Designing a minibinder against RNA polymerase subunit Rpo11

The target is DNA-directed RNA polymerase subunit Rpo11 from Methanosarcinales.

Target sequence: MEVRILSKTDTDLKLRIGGETHSLLNLLKNELLTNECVDVATYDIKHVTIGDPILFVRTADNHDPIEAVIEALENINNLCEEFKEAFNNSARDEIRTRGLL

Starting binder: SEEEEEEEEEEIIIFYLFKKFAKKLKEKFAKIAKKLGKKGKKRIKKLIKKAFKFFIKVERTVRKLLRELKRNLN

Here is the predicted structure of the unmutated complex.
Amino acid sequence: MEVRILSKTDTDLKLRIGGETHSLLNLLKNELLTNECVDVATYDIKHVTIGDPILFVRTADNHDPIEAVIEALENINNLCEEFKEAFNNSARDEIRTRGLL
Amino acid sequence: SEEEEEEEEEEIIIFYLFKKFAKKLKEKFAKIAKKLGKKGKKRIKKLIKKAFKFFIKVERTVRKLLRELKRNLN
């Protein structure tokens, strides 16, 4: 996986995120859009040559788009931790139920 | 392929279901499985297993992205 900043201003960020799929980029885009300081969040994945996904983020003035991406990623990580806790603790070994799954 | 697109759609759906319902999602799946009988219960367990694998993959990828982005800030 390779992450490259293609362009950056005080409010605009274009990232190339190699090796990722629609699933992650969709989650990241939607999480970014929950942030009131994010005006635009979009991604593009080219089909022809297995091109790397490109994420574009525009923030309001005085808000760093890289920090917005970092915050969104931390929010997604926290949700992943909550999911693991909810299903591991309550079920205990439900997912590992005697190898039936 | 169409199978890969369907699995990606399932991953996105389960992620947002969990985001919306959080800890209550387990109770909701149990209620649905009860209504669907043995075949439904098996299908729900399979979905939870797929979801768990997906959340682990997402967590790993997010941690890699965070490391790379923080490196670029410094």
């Amino acid at each position: 996986m390779e992450v490259r900043i293609l362009s950056k201003t005080d409010t605009d960020l274009k990232l190339r995120i190699g090796g990722e799929t629609h699933s992650l980029l969709n989650l990241l885009k939607n999480e970014l859009l929950t942030n009131e300081c994010v005006d635009v969040a979009t991604y593009d994945i080219k089909h022809v040559t297995i091109g790397d996904p490109i994420l574009f983020v525009r923030t309001a003035d005085n808000h760093d788009p890289i920090e917005a991406v970092i915050e969104a990623l931390e929010n997604i990580n926290n949700l992943c931790e909550e999911f693991k806790e909810a299903f591991n603790n309550s079920a205990r070994d439900e997912i590992r139920t005697r190898g039936l799954l | 392929s169409e199978e890969e697109e369907e699995e990606e759609e399932e991953e996105i759906i389960i992620f947002y279901l969990f985001k919306k319902f959080a800890k209550k999602l387990k109770e909701k799946f149990a209620k649905i499985a009860k209504k669907l009988g043995k075949k439904g219960k098996k299908r729900i367990k399979k979905l939870i297993k797929k979801a768990f694998k997906f959340f682990i993959k997402v967590e790993r990828t997010v941690r890699k992205l965070l490391r790379e982005l923080k490196r670029n800030l410094n």

Every structure and binding outcome here is computed; none has been measured.

1. The first design swaps binder Ile12 to Leu, Val58 to Lys and Leu69 to Met, and is predicted to bind far worse than the start, which remains the incumbent. Originally, Ile12 touches target Ser23 and Asn26, Val58 meets target Leu27 and Cys80, and Leu69 meets target Leu15, Val69 and Ile70. No reliable complex emerges afterward. Burying lysine's charge is a plausible cause, though untested alone.

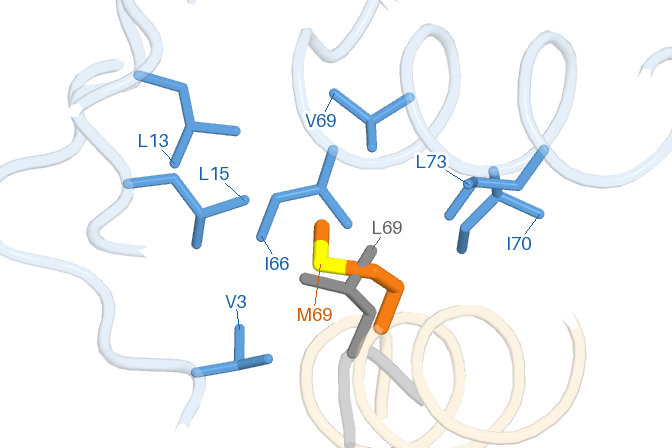
Leu69 to Met near target Leu15, Val69 and Ile70, with the old side chain gray, the new one orange and target residues blue. Throughout, dashed lines are the polar contacts of just the one model drawn; the discussion ignores those that don't recur across predictions.

2. With Lys19 to Tyr and Lys70 to Asn, predicted binding is much worse. These lysines, on helices 1 and 3, form salt bridges with target Glu31 and Glu74 respectively. Neutral replacements cannot, which may be why the binder has no dependable placement.

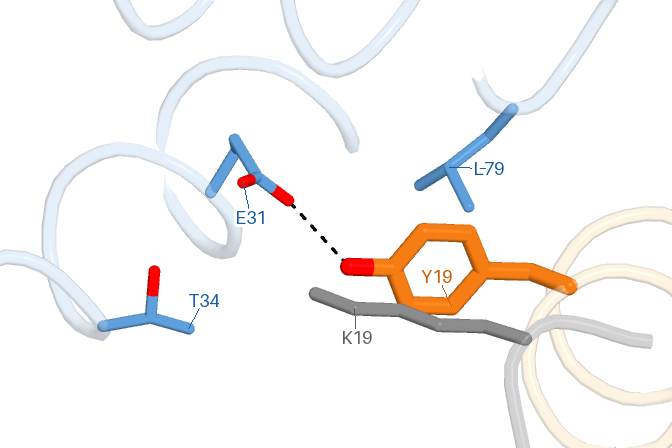
Lys19 to Tyr beside target Glu31, Thr34 and Leu79.

3. Swapping Thr61 to Lys and Lys64 to Arg on helix 3 gives a design predicted to bind better, and it becomes the incumbent. Thr61 rests against target Met1, Glu20 and Leu24, whereas Lys61 pairs its charge with that glutamate. Arg64 keeps the contact with target Met1 and adds a hydrogen bond to its backbone. Either addition could help.

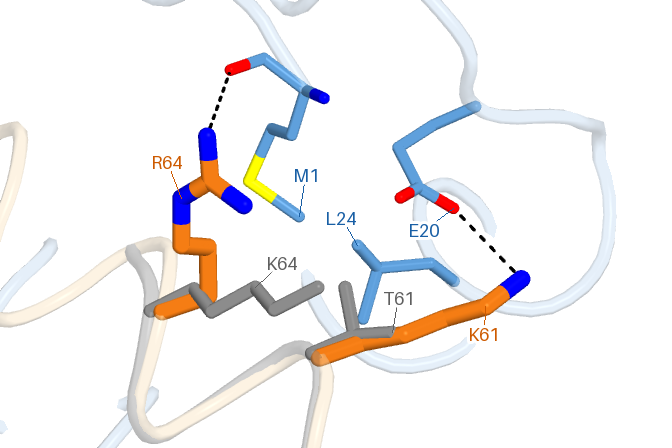
Thr61 to Lys and Lys64 to Arg with target Met1, Glu20 and Leu24.

4. Ala22 to Lys and Glu59 to Gln are together predicted to improve binding, and both carry forward. Loop residue Ala22 has no steady partner, but lysine reaches target Leu79 and forms a salt bridge with target Glu82. On helix 3, Glu59 pairs with target Lys84 yet sits near the target's negative Glu81. Glutamine hydrogen-bonds to both and to target Asn77, plausibly relieving repulsion.

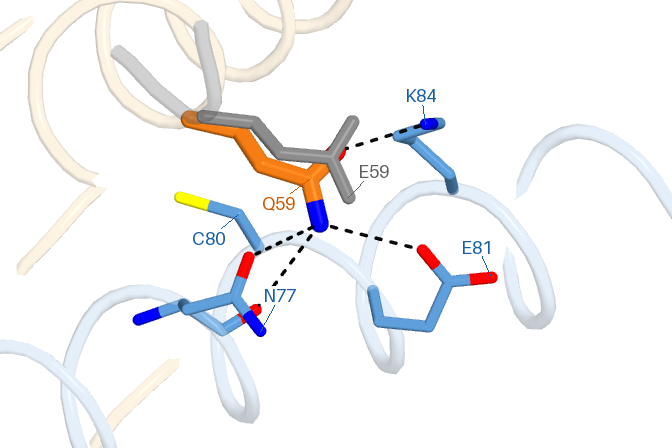
Glu59 to Gln among target Asn77, Cys80, Glu81 and Lys84.

5. A design with Phe15 to Lys and Leu66 to Lys is predicted to bind far worse. On helix 1, Phe15 covers target Leu27, Ile76 and Leu79, while Lys15 only grazes target Asn26. Lys66 trades packing against target Ile70 for a salt bridge with target Glu74, and the binder shifts. The charge pair apparently cannot repay the lost hydrophobic contact.

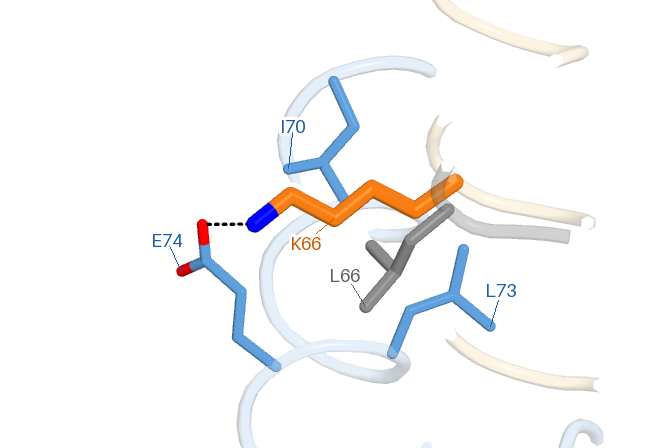
Leu66 to Lys beside target Ile70, Leu73 and Glu74.

6. Next come Phe18 to Tyr, Lys22 to Tyr and Arg64 to Val, and predicted binding worsens sharply. Tyr18, on helix 1, hydrogen-bonds to the backbone of target Phe83 but leaves target Glu82, Ala86 and Phe87. Tyr22 touches that glutamate without a salt bridge, and Val64 still meets target Met1. Binder Lys26 and Phe29 also leave target Phe87, suggesting that this end of the interface loosens.

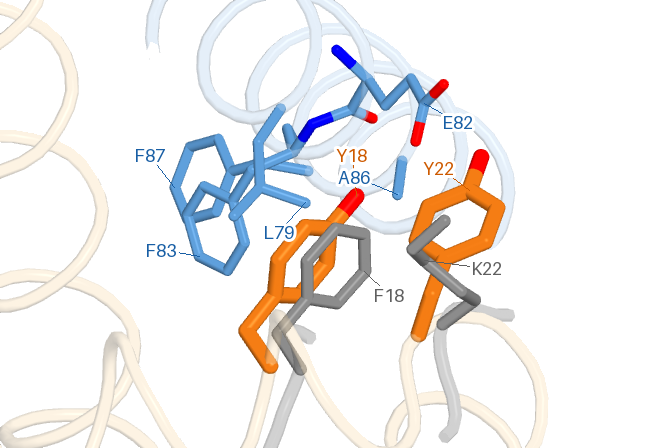
Phe18 to Tyr and Lys22 to Tyr near target Glu82, Phe83 and Phe87.

7. After Tyr16 to Leu and Val62 to Leu, the binder is predicted to bind worse. Tyr16 lies against target Leu27 and hydrogen-bonds to target Asn30; leucine, shorter and lacking a hydroxyl, merely brushes the latter. The bulkier Leu62 exchanges target Leu73 for target Leu24. Either change could account for the decline.

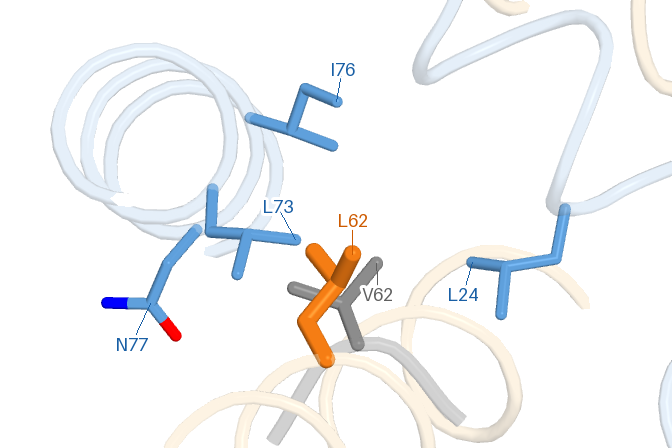
Val62 to Leu among target Leu24, Leu73, Ile76 and Asn77.

8. Phe15 to Leu and Phe52 to Val make predicted binding much worse. Leu15 retains target Leu27 but loses target Ile76 and Leu79. On helix 3, Phe52 spans target Phe83, Lys84, Phe87 and Asn88, a surface valine hardly reaches. Both replacements are hydrophobic, so size and shape probably matter too.

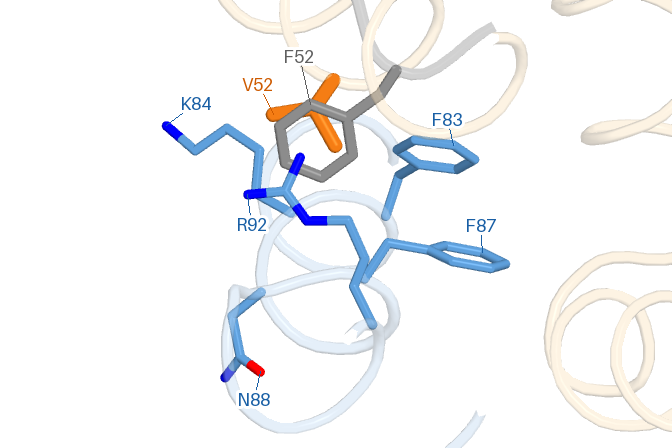
Phe52 to Val near target Phe83, Lys84, Phe87 and Asn88.

9. The design pairing Phe18 to Leu with Phe52 to Tyr is predicted to bind far worse. Of the broad patch under Phe18, leucine keeps only target Phe83, while Tyr52 loses target Phe83 and Asn88. Binder Lys22 also loses its salt bridge. Thinner coverage of the target's aromatic patch is a likely explanation.

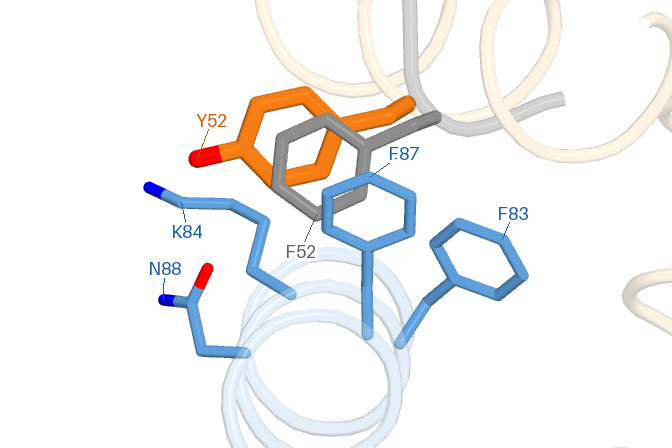
Phe52 to Tyr beside target Phe83, Lys84, Phe87 and Asn88.

10. Lys22 to Trp comes with Phe55 to Leu, and predicted binding falls steeply. Trp22 moves to target Phe83 and Ala86, giving up the salt bridge to target Glu82. Meanwhile binder Phe18 loses target Leu79, Glu82 and Ala86, perhaps crowded by the large indole. Leu55 still meets target Cys80 and Phe83, though with a smaller side chain.

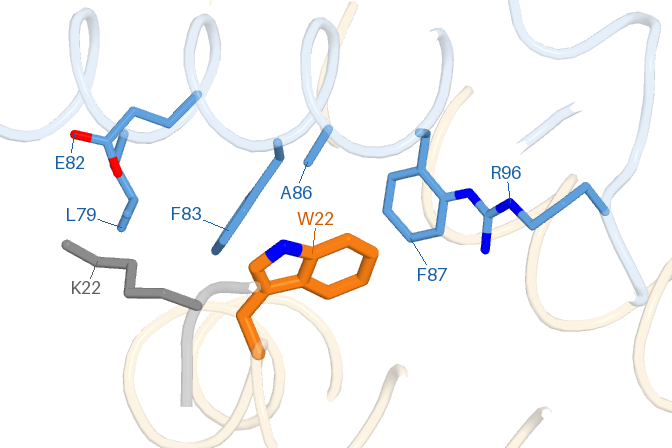
Lys22 to Trp near target Leu79, Glu82, Phe83 and Ala86.

11. With Val62 to Met, Arg63 to His and Leu69 to Tyr, all on helix 3, the design is predicted to bind much worse. It docks differently: Met62 and His63 leave target Asn77 for the area around target Ile70, and Tyr69 leaves target Val3 and Leu15 for target Lys8 and Ile66. The larger residues at 62 and 69 may not fit the earlier arrangement.

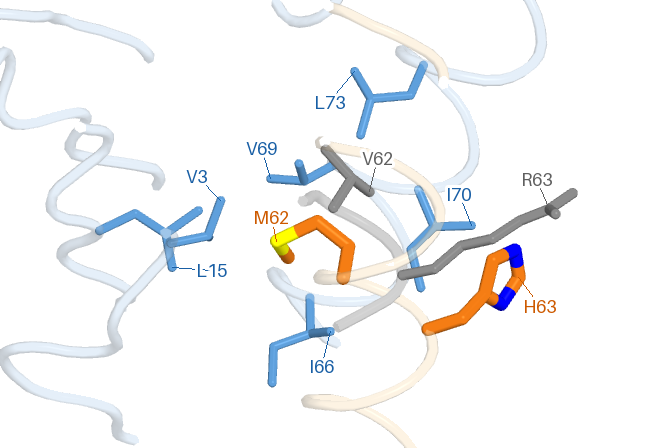
Val62 to Met and Arg63 to His near target Leu15, Ile70 and Leu73, with the old binder laid onto the new pose.

12. Swapping Glu8 to Val and Leu65 to Arg leaves predicted binding far worse. Loop residue Glu8 only skims target Ser23, but Leu65 nestles among target Met1, Val3, Ile17 and Leu73. Arginine's charge in that nonpolar pocket is the likelier problem, although there is no trustworthy pose to inspect.

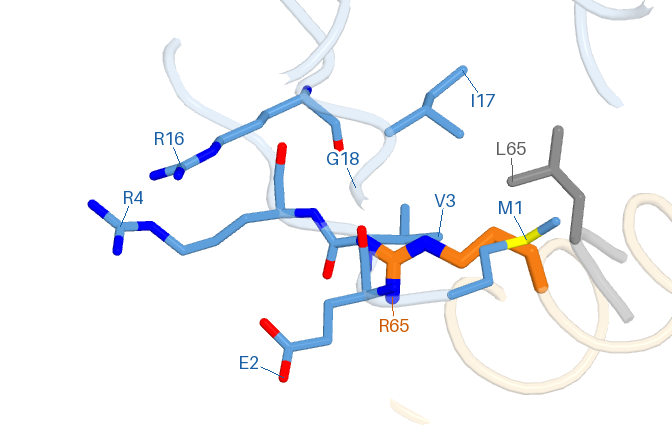
Leu65 to Arg laid onto the earlier pose, near target Met1, Val3 and Ile17.

13. Glu8 to Gln and Arg63 to Leu leave predicted binding about the same, so the incumbent stays. Gln8 remains at the fringe. Leu63 touches target Asn77 but lacks arginine's hydrogen bond to it and its salt bridge with target Glu81. Those interactions therefore seem dispensable here.

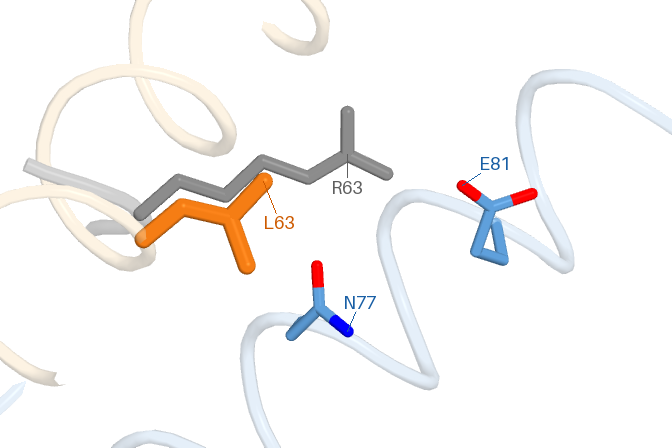
Arg63 to Leu beside target Asn77 and Glu81.

14. Combining Phe15 to Tyr, Gln59 to Trp and Leu65 to Thr yields a design predicted to bind far worse. Its placement is uncertain, so only the old contacts offer clues. Tryptophan probably cannot reproduce glutamine's bonds to target Asn77, Glu81 and Lys84, and the other swaps bring hydroxyls to largely hydrophobic sites.

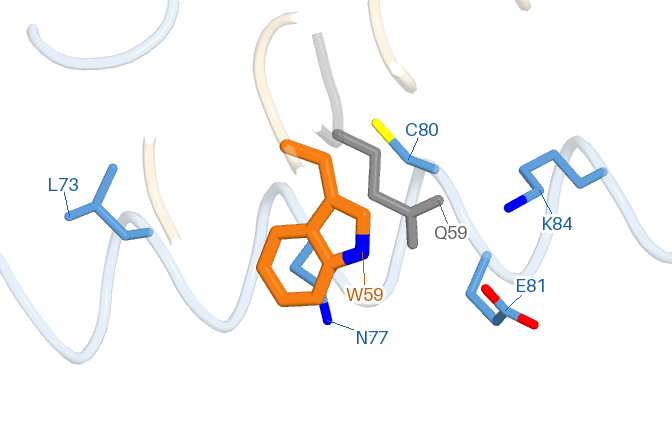
Gln59 to Trp laid onto the earlier pose, near target Asn77, Glu81 and Lys84.

15. For Phe15 to Tyr, Phe18 to Leu and Arg64 to Lys, the prediction is worse binding. Tyr15 preserves the ring's packing and adds a hydrogen bond to target Glu31, while Lys64 stays on target Met1. Leu18, however, loses target Glu82, Ala86 and Phe87, and binder Lys22 loses its salt bridge, making position 18 the main suspect.

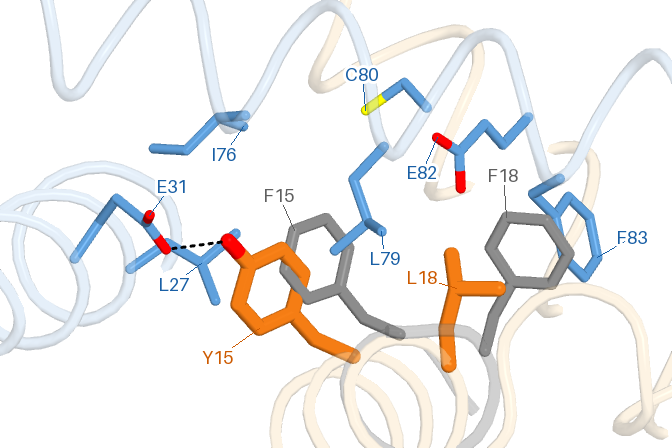
Phe15 to Tyr and Phe18 to Leu near target Leu27, Glu31, Leu79 and Phe83.

16. With Phe29 to Leu, Ile48 to Leu and Leu65 to Ile, the design is predicted to bind better and becomes the incumbent. Position 29, on helix 2, lets go of target Phe87, while position 48 retains it. Ile65 keeps target Val3, Ile17 and Leu73 but loses target Met1. These contacts do not explain the gain.

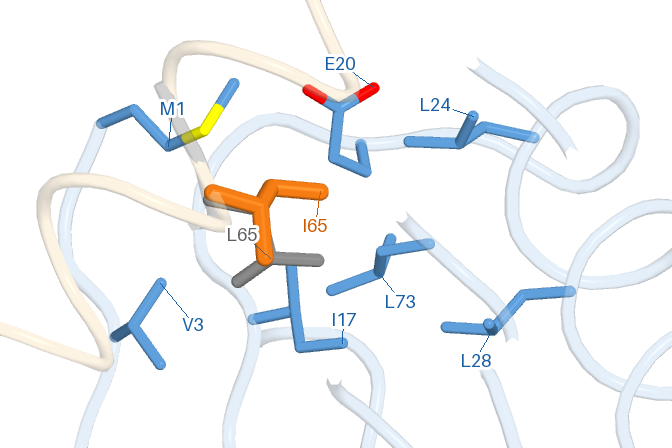
Leu65 to Ile among target Met1, Val3, Ile17 and Leu73.

17. Glu11 to Ile and Ala30 to Tyr give worse predicted binding and are not kept. Position 11 has no steady partner before or after, while Tyr30, unlike alanine, reaches target Arg98 from helix 2. The contacts offer no clear reason for the decline.

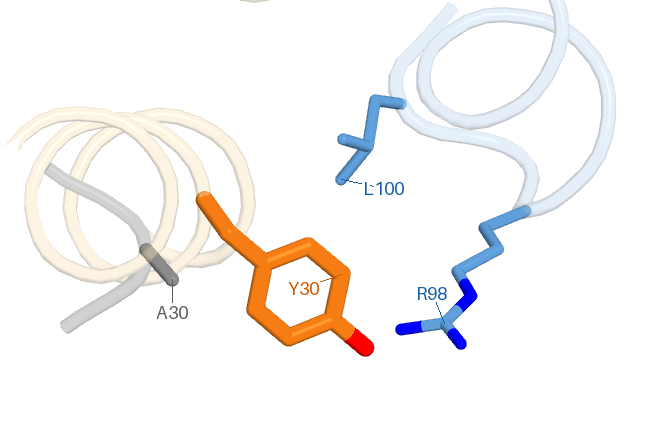
Ala30 to Tyr near target Arg98 and Leu100.

The best overall is design 16, which adds its swaps to those of designs 3 and 4 and is predicted to bind far better than the start, with a confidently modelled interface.

Final binder: SEEEEEEEEEEIIIFYLFKKFKKKLKEKLAKIAKKLGKKGKKRIKKLLKKAFKFFIKVQRKVRRILRELKRNLN

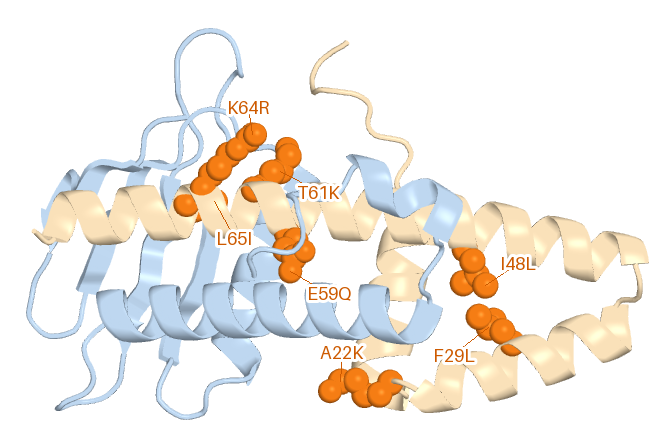
The final complex, with the target pale blue, the binder pale orange and side chains that differ from the start as orange spheres.

The predictions favor aromatic coverage of the target's hydrophobic face. Binder Phe15 covers target Leu27, Ile76 and Leu79, while binder Phe18, Phe52 and Phe55 surround target Phe83. Binder Tyr16 adds packing and a hydrogen bond to target Asn30. Along helix 3, aliphatic residues are favored: Val58, Val62, Ile65, Leu66 and Leu69.

Around this core, the favored designs match the target's charges. Binder lysines 19, 22, 61 and 70 face target Glu31, Glu82, Glu20 and Glu74 respectively, and the binder's neutral Gln59 suits the mixed charges of target Glu81 and Lys84. Binder positions 8 and 63 appear more forgiving.

Because the swaps always come in groups, each single-position preference is an inference. Taken together, the predictions argue against shrinking the core phenylalanines, making 18 or 52 tyrosine, enlarging 62 or 69, replacing the lysines at 19, 22 or 70 with neutral residues, and putting charges at hydrophobic positions such as 15, 58 and 65.